# Designing a nanobody against FAD assembly factor SdhE

The target is FAD assembly factor SdhE from Rhodospirillales.

Target sequence: MTDPTLSPRRRRLLFRAHHRGTKEADLMIGGFVARHIAGFSDAELDELEAVLEHQDVDLTDWLTGRQPVPSAHATPMLDRLLAECGLPGAGKPQ

Starting nanobody, numbered sequentially along the chain: DVQLQASGGGSVQAGGSLRLSCVASQNISDFFIVGWYRQVPGSQRERVALILGDLAGYAGSVEGRFTISRDNAKNSIYLQMNNLKPEDSAVYYCRAADYGDYWGQGTQVTVSS

Predicted structure:
């Protein structure tokens, strides 16, 4: 899970992703970050940080399709999270 | 390390049904994301049906025709495909993910007119 060769920033972001406070958020968001964190560019880390600032209830609503993603919050990293971890059509019209 | 074995593909005429199965080499009860994807040559792999925890979701093109289920006691993920159309022809891949991300080898579904 935690790779000791990761930069301090990457380790911090991985920790934040794994410690969201519910099993569901830890597995979805933490799993996504764990799989990709070593390969993210600096720009992708900036975007990830912004995604992790959202509240778990918002992220979960977007991932399950209960709520659409507001245009103000749509970013390439959030789209990637939804594509990899969200239900079909999450964040988009069916 | 988890290995997934997909099966149940085959050839069927339009309007027919198939049931895909995916058996995991170990317990999948902890996998929050399980699902089925499909791919035709030259296209991106698309999400067909996923279960996130207890919630199932489907691509619009298959909704009402396909049903995903999981049986944690049998370490298995299923896709019941009814009223198949030629457009459903593809290689179908099962997936199970937690902190790792595991994929089956694929099973071919061919639907003829």

All structures and outcomes here are computed predictions, untested by experiment.

## Design 1

Problem: What happens when the binder's CDR2 changes from L to K at position 55?

Solution: The change is predicted to be neutral and is not kept. L55 rests against target T64 and L87, while K55 retains only T64. Lysine's long carbon stem may partly replace leucine, and the L87 contact seems dispensable here.

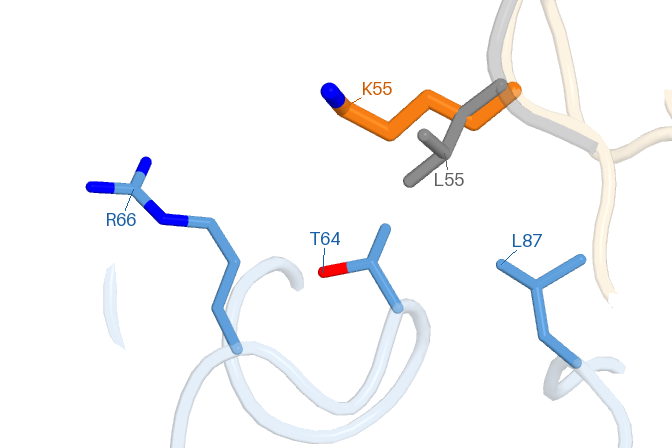
L to K at position 55, with the old side chain gray, the new one orange, and target T64, R66 and L87 blue. The close-ups each come from a single predicted structure, whose polar contacts are dashed; the text goes by what most predictions agree on, which may be fewer bonds.

## Design 2

Problem: How does CDR2 take G to R at position 57 with Y to F at position 58?

Solution: Predicted affinity falls sharply. G57 grazes target L87 and P88, and Y58 grazes P88, but the variant has no reliable placement on the target. Such faint contacts explain little, though glycine may provide room or backbone freedom that arginine cannot.

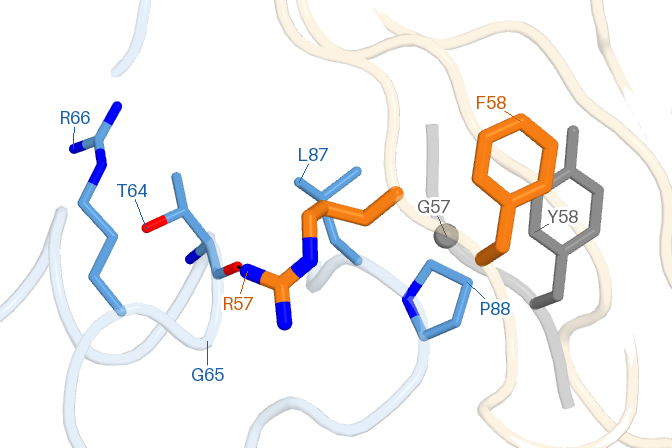
G to R at position 57 and Y to F at position 58, with target T64, L87 and P88.

## Design 3

Problem: What follows from L to F at position 52, also in CDR2?

Solution: This is predicted to be very damaging. L52 lies against target C85, G86 and L87, where a helix gives way to a loop. With F52 the complex becomes uncertain, suggesting that a rigid ring fits poorly in leucine's space.

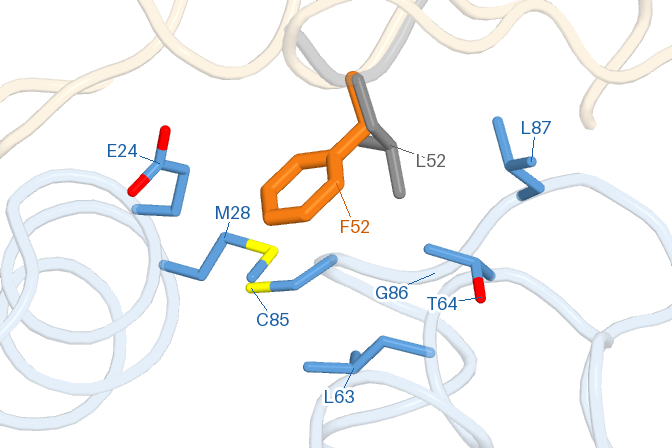
L to F at position 52, overlaid on the earlier pose, with target C85, G86 and L87.

## Design 4

Problem: In CDR3, what does R to F at position 95 do?

Solution: The calculation strongly disfavors it. R95 hydrogen-bonds to the backbone of target E84, despite sitting near the positive target R35. Phenylalanine removes the like charge but cannot donate that bond, and no convincing complex emerges. The bond may matter more than the repulsion.

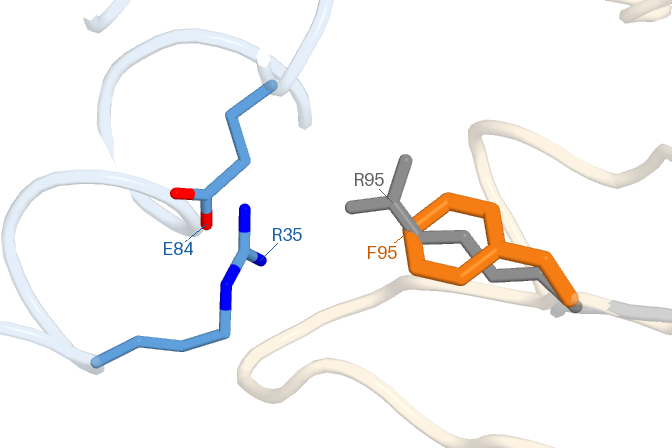
R to F at position 95, overlaid on the earlier pose, with target R35 and E84.

## Design 5

Problem: What if CDR3 takes R to D at position 95 and D to K at position 98?

Solution: The pair is predicted to be highly deleterious. Originally R95 bonds to target E84, and D98 makes a backbone hydrogen bond with target R35. The variant cannot be placed reliably. D95 might repel E84 and K98 might repel R35, but their effects are not separated.

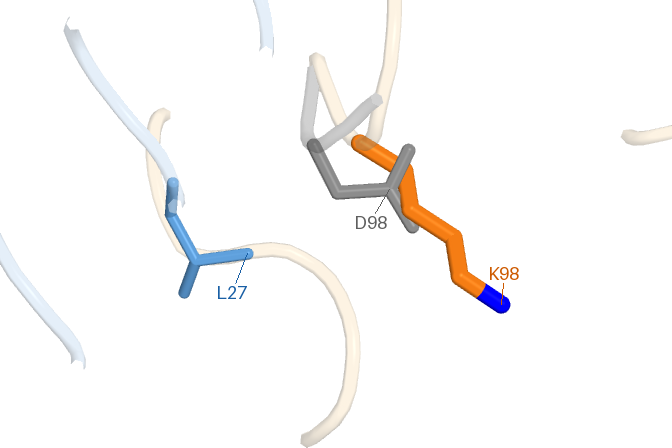
D to K at position 98, overlaid on the earlier pose, with target L27.

## Design 6

Problem: How do G to W at position 57 in CDR2 and Y to M at position 99 in CDR3 fare?

Solution: Predicted affinity falls steeply. G57 skims target L87 and P88, while Y99 meets target M1, H18 and G31. The new contacts are too uncertain to read. Tryptophan may crowd the target loop, although methionine could share the blame.

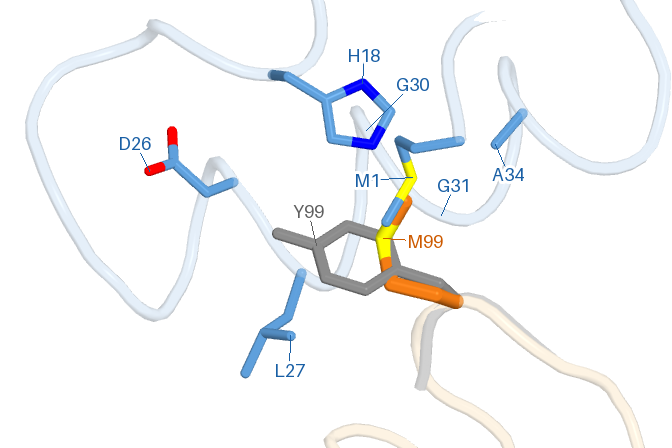
Y to M at position 99, overlaid on the earlier pose, with target M1, H18 and G31.

## Design 7

Problem: What comes of F to G at position 32 in CDR1 with Y to R at position 99?

Solution: The pair is predicted to be tolerated, without gain, so the start remains the best design so far. F32 covers target E24, L27 and M28, whereas G32 only brushes L27. R99 meets target A34 in place of tyrosine's partners, and binder L55 leaves target T64 and L87. Neither ring appears essential, though the contacts do not explain why these losses cost so little.

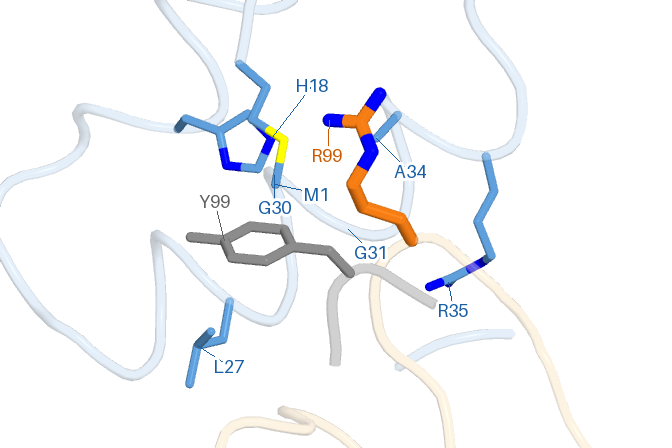
Y to R at position 99, with target H18, G31 and A34.

## Design 8

Problem: What about L to F at position 52 together with D to S at position 101 in CDR3?

Solution: This is predicted to be very harmful. L52 contacts target C85 through L87, and D101 leans on target R35 near the like-charged E84. No dependable arrangement is found for the variant. F52 is damaging alone, so the effect of serine stays unknown.

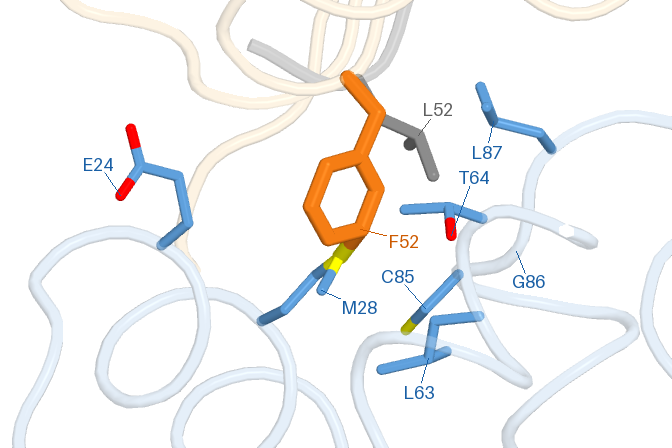
L to F at position 52, with target M28, C85 and L87.

## Design 9

Problem: What results from I to P at position 33 in CDR1 and L to I at position 50 in CDR2?

Solution: Predicted affinity rises, and both changes are carried forward. P33 keeps the contact with target C85, while I50 holds target P88 and adds L87. Binder F32 gains target C85, binder L52 trades target G86 and L87 for E24, and binder L55 loses target T64. Proline may stiffen CDR1, and isoleucine's branching may suit the nonpolar target loop, but neither can be credited alone.

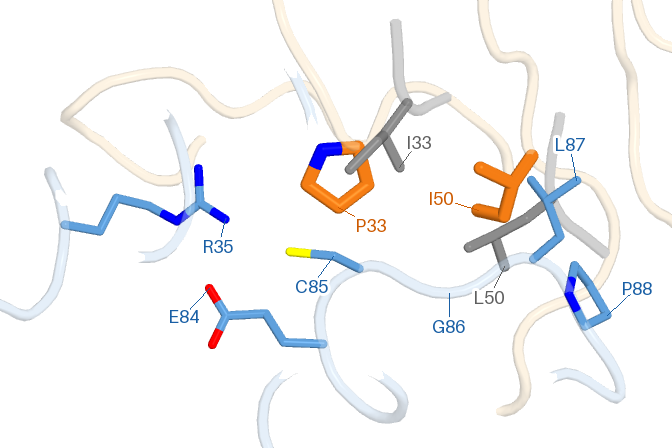
I to P at position 33 and L to I at position 50, with target C85, L87 and P88.

## Design 10

Problem: How does D to Q at position 98 compare with the best design so far?

Solution: It is heavily disfavored by the calculation. D98 has a backbone hydrogen bond with target R35, and with Q98 the binder's placement is unresolved. The longer side chain may disturb the local shape of CDR3.

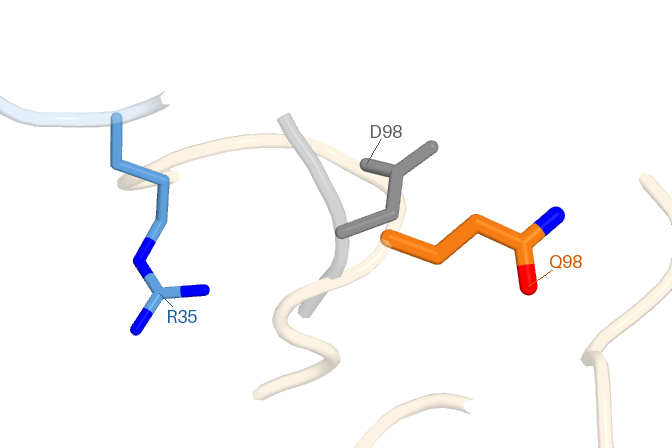
D to Q at position 98, with target R35.

## Design 11

Problem: What if CDR1 takes F to Y at position 32 and P to W at position 33?

Solution: The combination is predicted to be severely damaging. Binder F32 touches target L27, M28 and C85, and P33 also meets C85. The variant yields no trustworthy complex. An added hydroxyl, a bulky indole or both may fit this largely nonpolar patch badly.

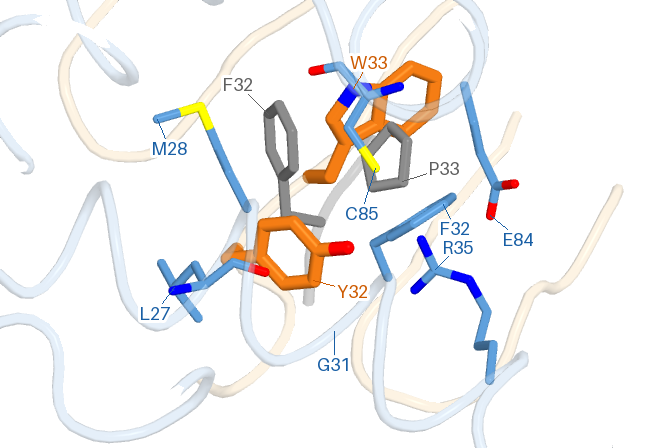
F to Y at position 32 and P to W at position 33, overlaid on the earlier pose, with target L27, M28 and C85.

## Design 12

Problem: How does CDR2 respond to L to A at position 52 and G to F at position 57?

Solution: Predicted affinity drops far. In the best design so far, L52 rests on target E24 and M28, and G57 lightly touches target L87 and P88. The variant's contacts cannot be assigned. Alanine may leave a gap, while phenylalanine may demand room that is unavailable.

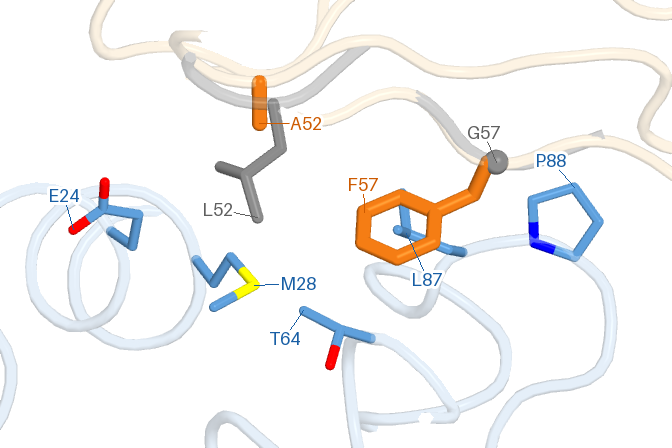
L to A at position 52 and G to F at position 57, overlaid on the earlier pose, with target E24, M28, L87 and P88.

## Design 13

Problem: What does D to N at position 98 do?

Solution: It is predicted to be beneficial and joins the best design so far. N98 keeps the backbone hydrogen bond with target R35, so the contacts do not explain the gain. Asparagine drops the charge while preserving aspartate's size. Since glutamine is also uncharged yet strongly disfavored, short length seems to matter.

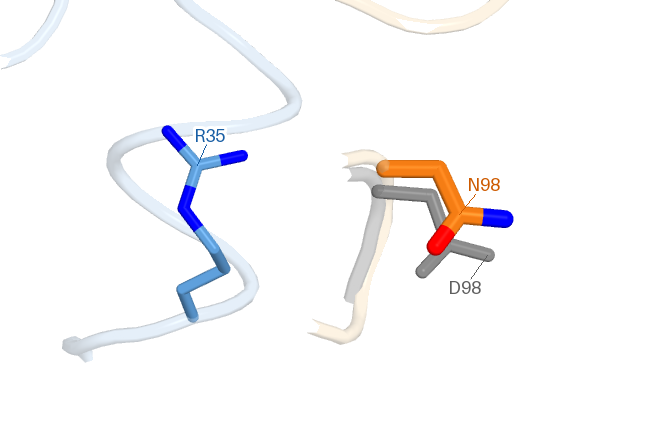
D to N at position 98, with target R35.

## Design 14

Problem: What follows from L to Y at position 52 with G to N at position 57?

Solution: The pair is predicted to be strongly deleterious. L52 sits against target E24 and M28, with G57 at the edge of target L87 and P88, and their replacement leaves the complex in doubt. Tyrosine may repeat phenylalanine's poor fit, though losing glycine could also contribute.

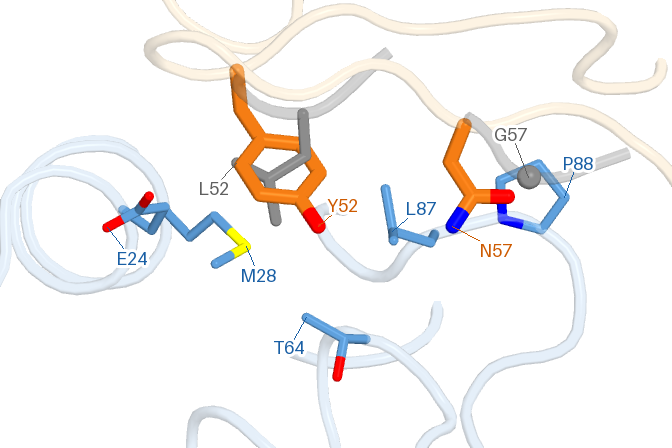
L to Y at position 52 and G to N at position 57, with target E24, M28, L87 and P88.

## Design 15

Problem: How do F to M at position 32 and Y to D at position 99 fare?

Solution: The calculation favors them, and both are kept. Binder F32 touches target M28 and C85, whereas M32 lies along helical E24, L27 and M28. Y99 meets target H18 and A34, and D99 retains only A34. Elsewhere, binder D30 gains target L27, P33 regains target C85, and R47 recovers a hydrogen bond to the target L87 backbone, while binder A97 leaves target R35.

Flexible methionine may follow the helix more closely, and aspartate may suit the neighborhood of positive R35. Their contributions cannot be told apart.

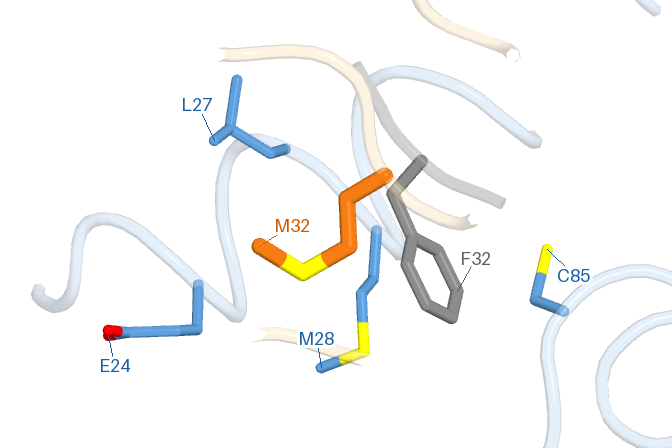
F to M at position 32, with target E24, L27, M28 and C85.

## Design 16

Problem: What happens with G to R at position 57 and N to L at position 98?

Solution: This is predicted to be highly harmful. G57 skirts target L87 and P88, and N98 holds the backbone bond with target R35, but the variant has no credible placement. Arginine may crowd the target loop, or leucine may suit position 98 less well than a short polar residue.

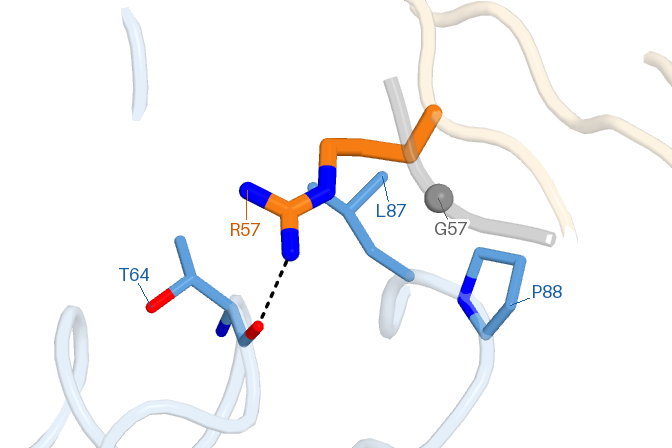
G to R at position 57, with target T64, L87 and P88.

## What the predictions favor

The overall best is design 15, with predicted affinity far above the start and a confidently modelled interface. It carries F to M at position 32, I to P at position 33, L to I at position 50, D to N at position 98 and Y to D at position 99.

Final sequence: DVQLQASGGGSVQAGGSLRLSCVASQNISDFMPVGWYRQVPGSQRERVAIILGDLAGYAGSVEGRFTISRDNAKNSIYLQMNNLKPEDSAVYYCRAANDGDYWGQGTQVTVSS

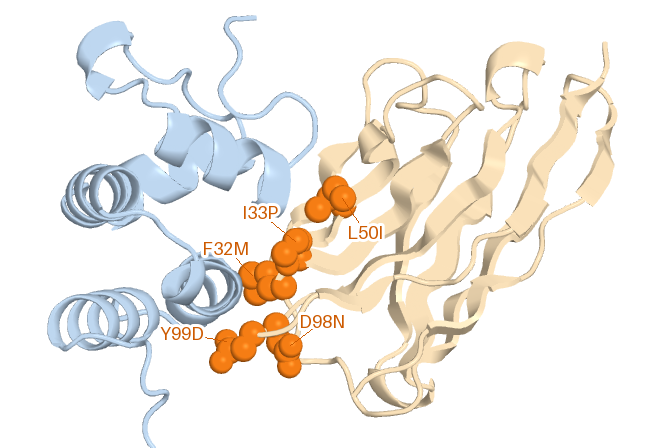
The whole final complex, with the target pale blue, the binder pale orange and side chains that differ from the start as orange spheres.

The predictions favor moderately sized nonpolar side chains across CDR1 and CDR2. Binder M32 lies on target E24, L27 and M28, P33 on C85, I50 on L87 and P88, and L52 on M28, L63 and L87.

Polar contacts complete the interface. Binder framework R47, never varied, hydrogen-bonds to the backbone of target L82, A83, G86 and L87. Binder R95 forms a backbone hydrogen bond and a salt bridge with target E84, and binder D30 pairs with target K23. Beside target R35, position 98 does best with short, neutral asparagine. Positions 55 and 99 appear more permissive and can hold charged residues.

The calculations argue against phenylalanine at 52 or 95 and glutamine at 98, each damaging alone. Tryptophan at 33 and any replacement of G57 are also suspect: every design containing one is strongly disfavored, although each also carries a second change.